# Mutating a minibinder against a helix-turn-helix regulator

The target is a helix-turn-helix transcriptional regulator from Streptosporangiaceae. The site considered here spans several helices and loops, from the middle of the chain to near its C-terminus.

Target sequence: MPDTTDDQPANRPTLGQWLDAVRIAENYSLRQLARASGIPMSAVNRILKDEVTAPSAANLIRLARALNLRPHDVFHHAGISDPLTRDDITSFLRTEYDLPDDAINQINAIIDQHTLRGDAP

The starting minibinder, 71 residues long: SEEEEEDEEEEQAIFREFLSALANKDFESAVEYAAQMGEVRVKAAKSEKEAEEAASLYERFTLFLEYNFLQ

Computed backbone of the complex, before any changes:
Amino acid sequence: MPDTTDDQPANRPTLGQWLDAVRIAENYSLRQLARASGIPMSAVNRILKDEVTAPSAANLIRLARALNLRPHDVFHHAGISDPLTRDDITSFLRTEYDLPDDAINQINAIIDQHTLRGDAP
Amino acid sequence: SEEEEEDEEEEQAIFREFLSALANKDFESAVEYAAQMGEVRVKAAKSEKEAEEAASLYERFTLFLEYNFLQ
Repeated sequence: MPDTTDDQPANRPTLGQWLDAVRIAENYSLRQLARASGIPMSAVNRILKDEVTAPSAANLIRLARALNLRPHDVFHHAGISDPLTRDDITSFLRTEYDLPDDAINQINAIIDQHTLRGDAP
Repeated sequence: SEEEEEDEEEEQAIFREFLSALANKDFESAVEYAAQMGEVRVKAAKSEKEAEEAASLYERFTLFLEYNFLQ
């Protein structure tokens, strides 16, 4: 039960505050973070100061990778709705493209083969 | 109409490219094709509500693909 030990639901900084704290903990200057993420330094600074209302998903992923954070955690701090789930993908493909279940299963198998599943320590 | 037929043909062609990219494990192209599918669907929408729903759906679909393939 990893998320019960500290009981810290009230310890939620803003996206910018959290990313800036991680940057400082990693001993990265803003310039170093910009270089590592491939995002211009002025854009990184605006994100970390909460001056960007809705940072793009691409920039959030770039920052997560540069800071050794999971993109999933960064999305939650940003308040972005989760991506479609696997069940949603099945419904989407069946409804919008009339794909039969065996073709959908093949697509899901490709996803599983490429990605690390969350239960594979 | 010709424009509706062209939009449907364009989306179907892109969908075939999306499936081909997945089969070839060309995930960067697959994500790009998914975004293009959304653009065509939004252009072809028959109401602002339909366009808005399509844009949201394909954004979430594309984010799923990026999360799973382009980490």

Every structure and binding outcome here comes from computation, not experiment. Each step mutates the parent, meaning the best design so far, and is judged against it.

## Step 1: E6R

Would E6R be expected to mature affinity?

Prediction: No, affinity stays about flat. The parent has no reliably modelled position on the target, and the new Arg6, in binder helix 1, finds no lasting partner. The charge reversal is not kept.

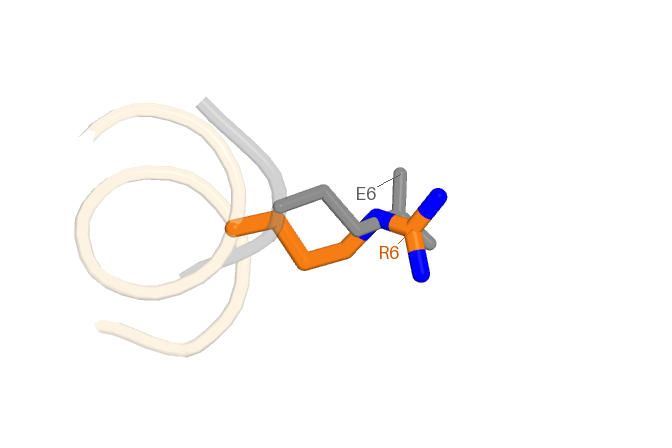
E6R, with the parent overlaid on the new pose: old side chain gray, new one orange, and no target residue (blue in other close-ups) near enough to draw. Here and below, any dashes link polar atoms that lie close in one sampled model; only those that persist from model to model count as bonds in the text.

## Step 2: F27A/Q71N

How does F27A/Q71N alter the way the binder recognises the target?

Prediction: Recognition worsens. The binder loses an aromatic ring from helix 2, and its last side chain shortens. Neither design docks convincingly, so contacts cannot explain the decline.

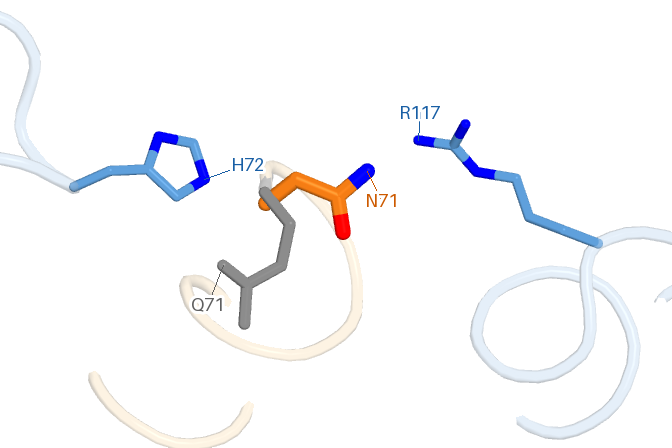
Q71N with target His72 and Arg117, the parent overlaid on the new pose.

## Step 3: Y58K/L70Q

How does Y58K/L70Q stack up against the parent on modelled binding?

Prediction: Behind it. An aromatic and an aliphatic residue in binder helix 3 become charged and polar, respectively. Lost hydrophobic surface may matter, but there is no dependable pose to check.

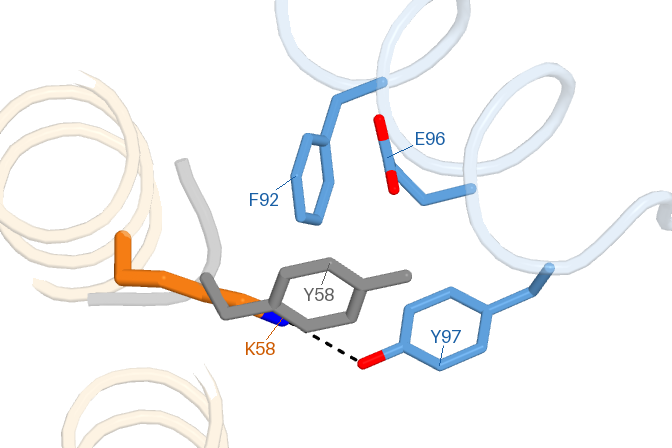
Y58K with target Phe92, Glu96 and Tyr97.

## Step 4: F61I/N68I

Is F61I/N68I worth synthesizing if the goal is tighter binding?

Prediction: No, it probably binds worse. Branched isoleucines replace a ring and a polar amide in binder helix 3. Both complexes are too uncertain to show why the pair hurts.

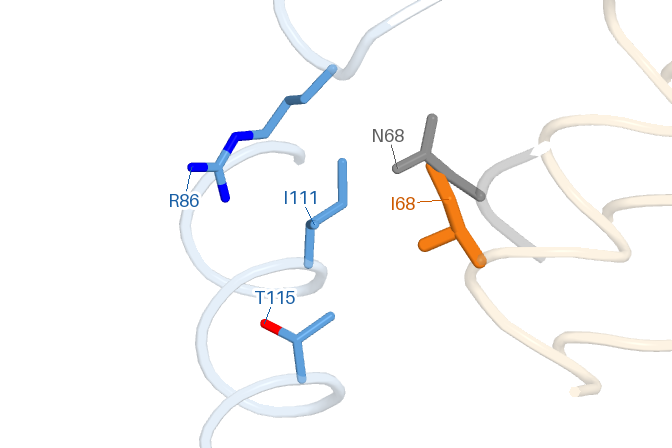
N68I with target Arg86, Ile111 and Thr115.

## Step 5: E11W

Would E11W count as affinity-maturing in the model?

Prediction: No, it erodes affinity. A bulky indole replaces a carboxylate in binder helix 1. With no trustworthy placement before or after, the cause remains open.

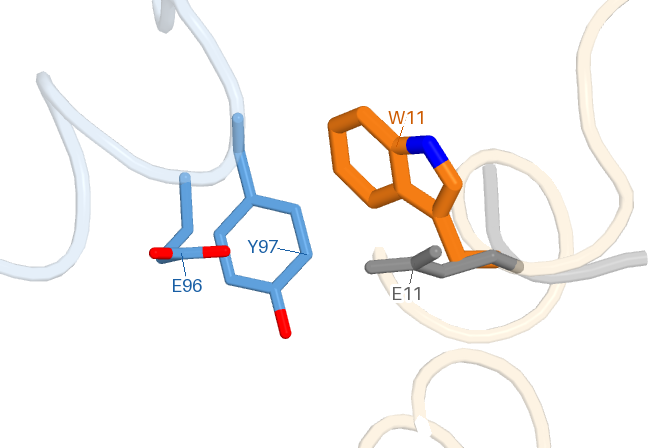
E11W with target Glu96 and Tyr97, the parent overlaid on the new pose.

## Step 6: E66P/L70Y

What does E66P/L70Y do to recognition of the target?

Prediction: Recognition deteriorates. Both mutations sit in binder helix 3, where proline could disrupt backbone hydrogen bonding. That is only an inference, since neither pose is reliable and the tyrosine arrives alongside it.

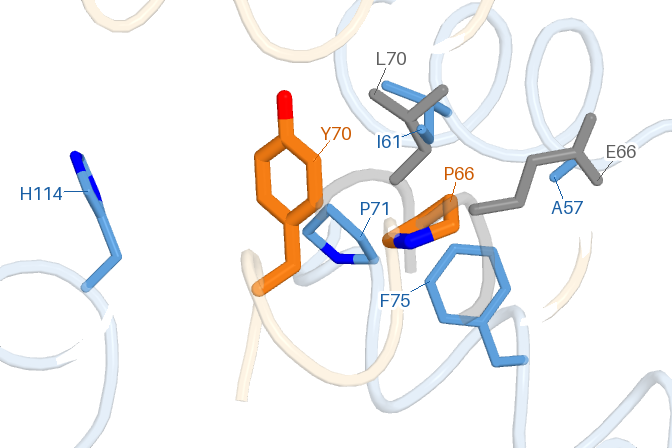
E66P/L70Y with target Ala57, Ile61, Pro71, Phe75 and His114, the parent overlaid on the new pose.

## Step 7: F69E

Where does F69E stand against the parent on computed binding?

Prediction: Behind it. A negative charge replaces a hydrophobic ring near the end of binder helix 3. This may remove useful packing surface, though the docking is too uncertain to tell. The starting design remains the parent.

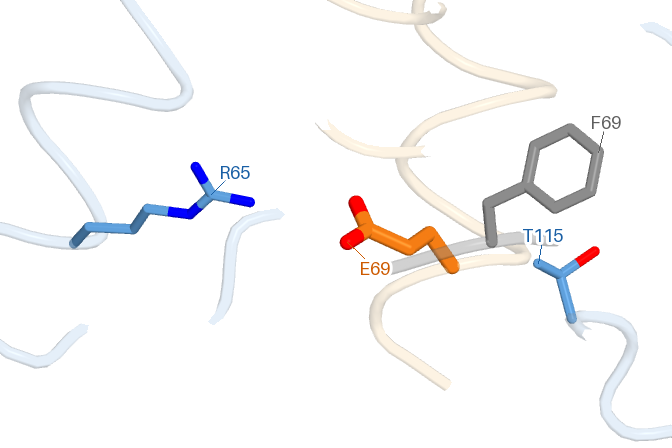
F69E with target Arg65 and Thr115, the parent overlaid on the new pose.

## Step 8: E59Q

Is E59Q worth making in pursuit of tighter binding?

Prediction: Yes, likely worth it. The binder now adopts a credible pose, with Gln59 of helix 3 resting against target Phe75 and Ile80. A neutral amide is plausibly easier to bury beside these nonpolar residues than a similarly sized carboxylate. E59Q is carried forward.

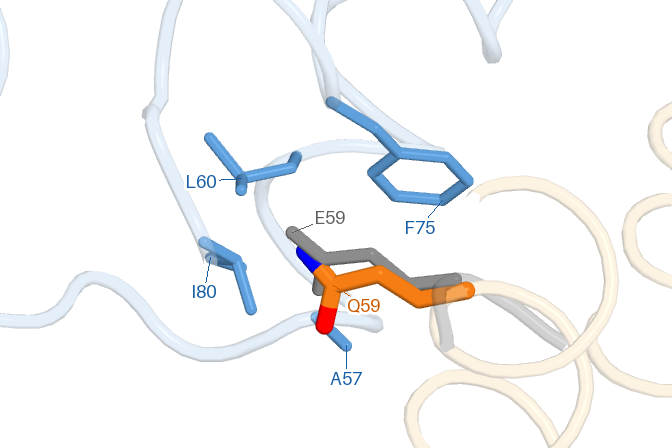
E59Q with target Ala57, Leu60, Phe75 and Ile80, the parent overlaid on the new pose.

## Step 9: E32D

Would E32D be expected to mature affinity?

Prediction: No, affinity hardly moves. In binder helix 2, Glu32 lies against target Arg70, whereas the shorter Asp32 forms a salt bridge with target Arg65. Meanwhile, binder Glu39 leaves target Pro71, and binder Glu66 loses its hydrogen bond to target His76. Gains and losses may cancel, and the parent stays.

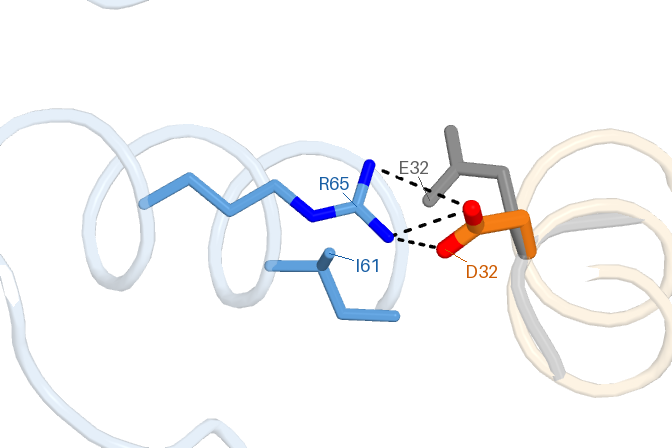
E32D with target Ile61 and Arg65, the parent overlaid on the new pose.

## Step 10: E32K

How does E32K change the binder's recognition of the target?

Prediction: Recognition worsens. The parent sets Glu32 against target Arg70, but the lysine variant cannot be placed reliably. Since either acid is tolerated here, repulsion from the target's arginines is a reasonable explanation. The binder keeps Glu32.

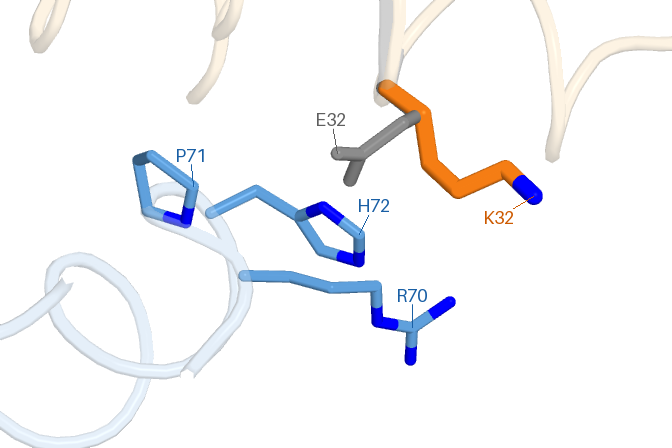
E32K with target Arg70, Pro71 and His72, the variant overlaid on the parent's pose.

## Step 11: K25R/T62V

How does K25R/T62V compare with the parent on modelled binding?

Prediction: Ahead of it. In a binder loop, Lys25 has no stable partner, while Arg25 reaches target Ile110 and hydrogen-bonds to Gln113. In binder helix 3, Thr62 only grazes target Phe75, while Val62 packs against both Phe75 and Ala57. Trading a hydroxyl for a methyl plausibly suits that nonpolar patch.

Elsewhere, binder Glu32 gains a salt bridge to target Arg65, and binder Ala35 meets target Ala57. Binder Glu39, Glu48 and Glu52 lose contacts with target Pro71, Arg62 and Ser56, respectively. Neither mutation can be credited alone, and both are carried forward.

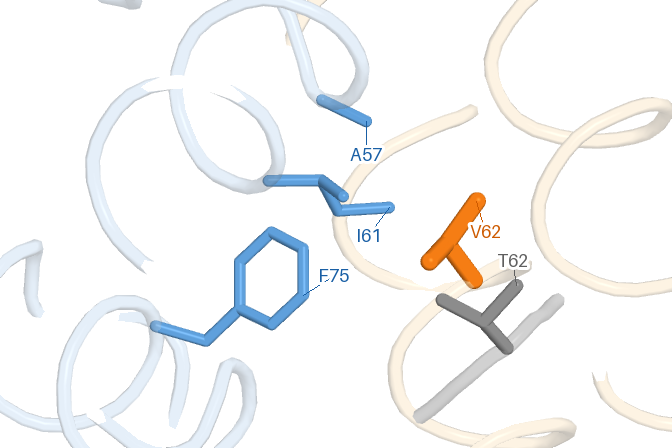
T62V with target Ala57, Ile61 and Phe75.

## Step 12: Y58F

Does Y58F merit synthesis if tighter binding is the aim?

Prediction: Probably not; binding looks unchanged. Tyr58, in binder helix 3, touches target Phe92 and Tyr97 and hydrogen-bonds to the latter. Phenylalanine keeps only the Phe92 contact, and binder Gln59 separates from target Ala57. The hydroxyl appears dispensable, but the parent is retained.

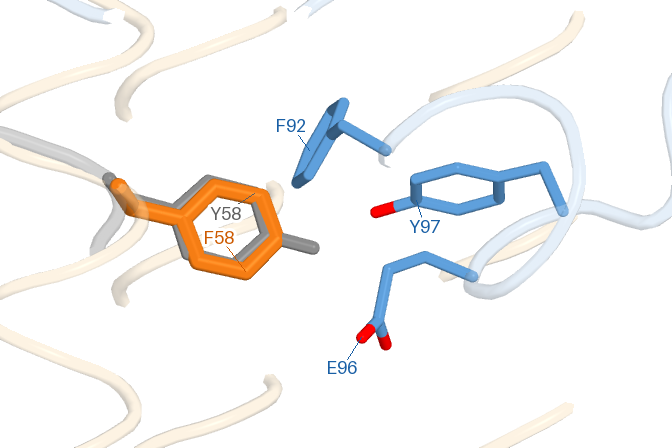
Y58F with target Phe92, Glu96 and Tyr97.

## Step 13: E66M

Would E66M count as affinity-maturing in the model?

Prediction: Yes, it matures affinity by a large margin. Glu66, in binder helix 3, rests on target Pro71, and Met66 extends that packing to target Phe75. A flexible, nonpolar side chain probably fits these rings without the cost of burying a charge. The gain comes despite binder Gln59 and Leu63 losing contact with target Ala57 and His72, respectively. E66M joins the parent.

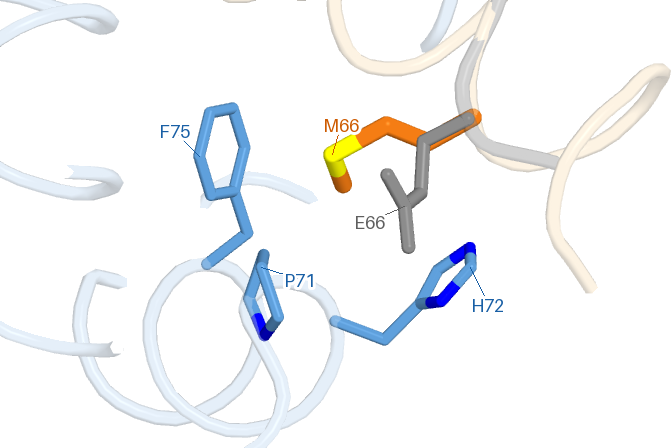
E66M with target Pro71, His72 and Phe75.

## Step 14: L63Y/Q71L

How does L63Y/Q71L affect recognition of the target?

Prediction: Recognition suffers. Leu63, in binder helix 3, nestles among target Phe75, Ile80, Ser81 and Pro83; tyrosine exchanges the Ser81 contact for His72. At the binder's tail, Gln71 brushes target Arg70 and His72, while Leu71 settles against His72.

Binder Gln59 gains target Leu60, but binder Glu28 loses its salt bridge to target Arg65. Binder Arg60 also loses its packing with target Pro83 and its backbone hydrogen bond to Leu84. The larger ring may displace its neighbours, although the two mutations cannot be separated. Neither is kept.

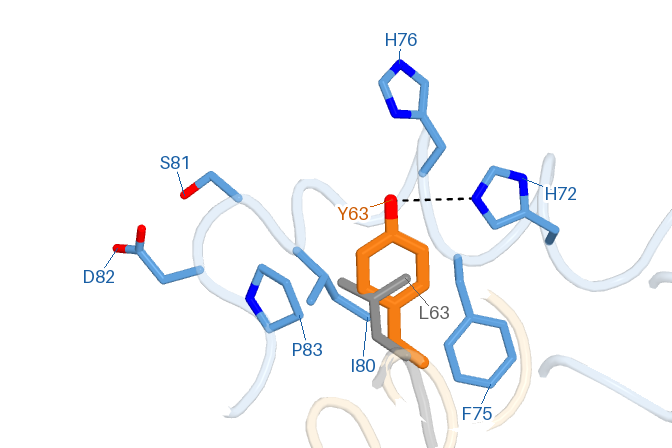
L63Y with target His72, Phe75, His76, Ile80, Ser81, Asp82 and Pro83.

## Step 15: Y58F

With Met66 in the binder, how does Y58F stack up against the parent on computed binding?

Prediction: Roughly level. The ring again stays against target Phe92 while giving up its packing and hydrogen bond with target Tyr97. That bond seems to add little in either background, perhaps because water can satisfy the same groups. The binder retains Tyr58.

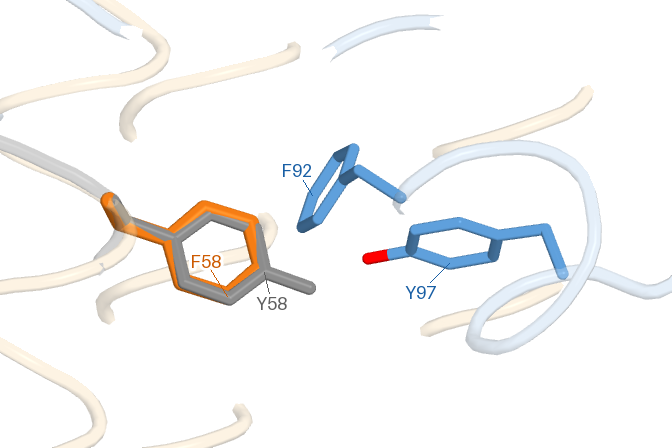
Y58F with target Phe92 and Tyr97.

## Step 16: V42I/Y67E

Is V42I/Y67E worth synthesizing if the goal is tighter binding?

Prediction: Yes, it probably is. In binder helix 2, Val42 has no consistent target contact, whereas the longer Ile42 reaches target Ser56. In binder helix 3, Tyr67 merely skims target His72, whereas Glu67 hydrogen-bonds to it. Added reach, a carboxylate suited to histidine, or both could explain the gain. The pair is carried forward.

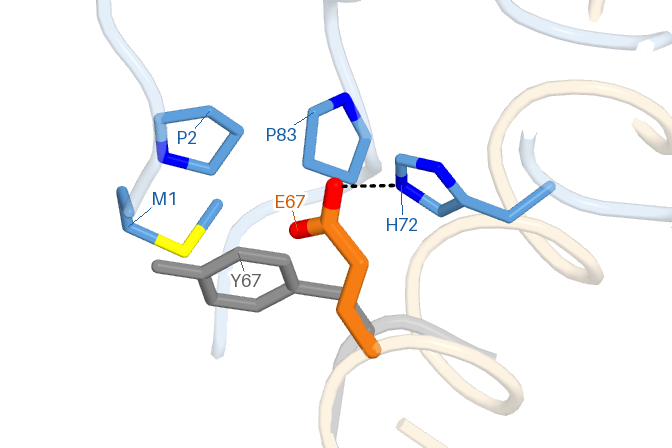
Y67E with target Met1, Pro2, His72 and Pro83.

## Step 17: L63A

Would L63A be expected to mature affinity?

Prediction: No, it erodes affinity. Shrinking binder Leu63 to alanine preserves contact with target Pro83 but gives up Phe75, Ile80 and Ser81, probably leaving this largely hydrophobic patch underfilled. Binder Asn68 also leaves target Thr115. New contacts from binder Tyr58 to target Tyr97 and binder Gln71 to target His72 apparently fail to compensate, and leucine stays.

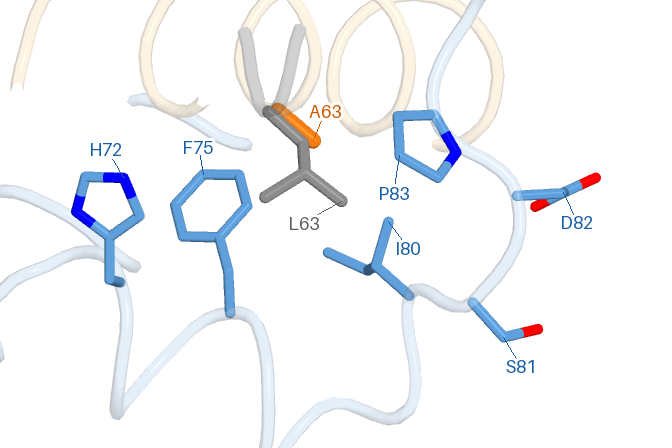
L63A with target His72, Phe75, Ile80, Ser81, Asp82 and Pro83.

## Step 18: E52Q/L57V

How does E52Q/L57V alter the way the binder recognises the target?

Prediction: Recognition is essentially unchanged. In binder helix 3, Glu52 lies against target Thr53, while Gln52 only brushes Thr53 and Ala54. Shortening binder Leu57 to valine keeps target Phe92 but loses Leu84. These lost contacts seem to matter little, and the pair is not adopted.

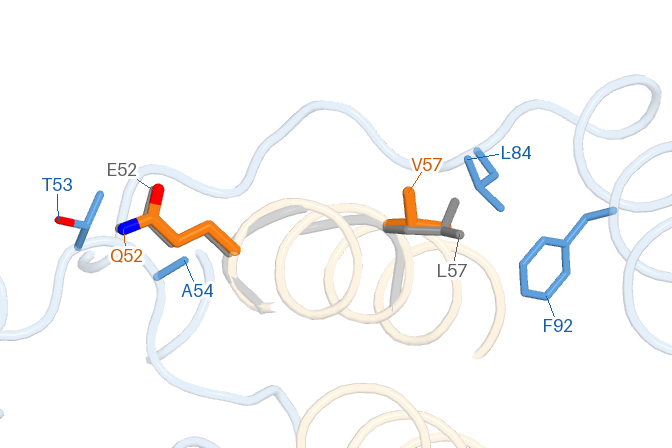
E52Q/L57V with target Thr53, Ala54, Leu84 and Phe92.

## Step 19: E67N

Where does E67N stand against the parent on modelled binding?

Prediction: About level. In binder helix 3, Asn67 hydrogen-bonds to target His72 as Glu67 does, suggesting that a polar partner suffices without a negative charge. The parent keeps Glu67.

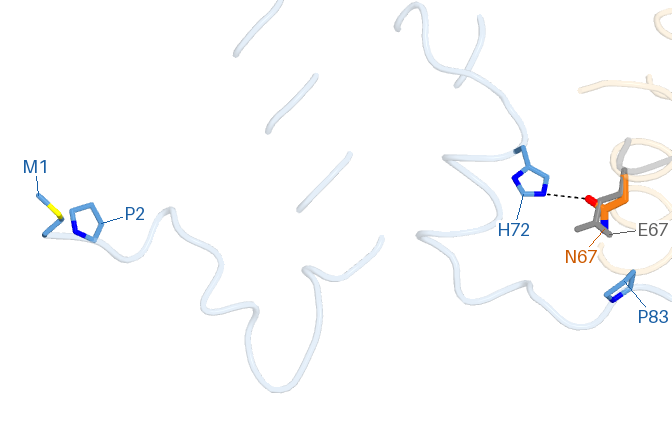
E67N with target Met1, Pro2, His72 and Pro83.

## The resulting design

The best design overall comes from step 16 and carries K25R/V42I/E59Q/T62V/E66M/Y67E. It is predicted to bind far better than the starting design, with a confidently modelled interface.

Final sequence: SEEEEEDEEEEQAIFREFLSALANRDFESAVEYAAQMGEVRIKAAKSEKEAEEAASLYQRFVLFLMENFLQ

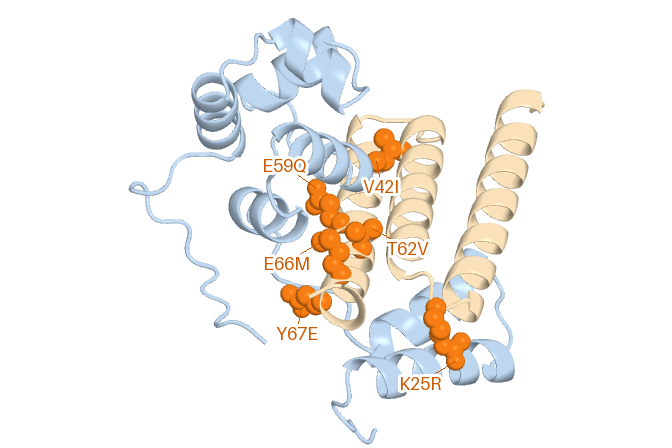
The whole final complex, target pale blue and binder pale orange, with side chains that differ from the start as orange spheres.

## What this target wants from a binder

The predictions favor uncharged side chains from binder helix 3 around target Phe75: an amide at 59, leucine at 63 and methionine at 66, which gives the largest gain. Binder Val62 fits this pattern, though it is tested only alongside Arg25.

In the final model, binder Leu57, Tyr58, Phe61 and Phe64 cover a second hydrophobic patch, formed by target Leu84, Ile89 and Phe92. Binder Phe27 and Phe69 meet target Ile110 and His114, while binder Phe15 lies against target Leu93, Tyr97 and Leu99. At binder position 58, tyrosine and phenylalanine fare alike.

Polar contacts complete the modelled interface. Binder Glu28 and Glu32 pair with target Arg65, binder Glu39 with target Arg62, and binder Arg60 with target Asp82 and Asp88. The predictions favor an acid at binder position 32 and accept glutamate or asparagine at 67, opposite target His72, although the gain with Glu67 cannot be separated from Ile42.

The predictions argue against lysine at binder position 32, glutamate at 59, 66 or 69, tryptophan at 11 and alanine at 63. Tyrosine at 63, proline at 66 and removal of the rings at 27, 58 or 61 also look unpromising, but each is tested only with a second mutation.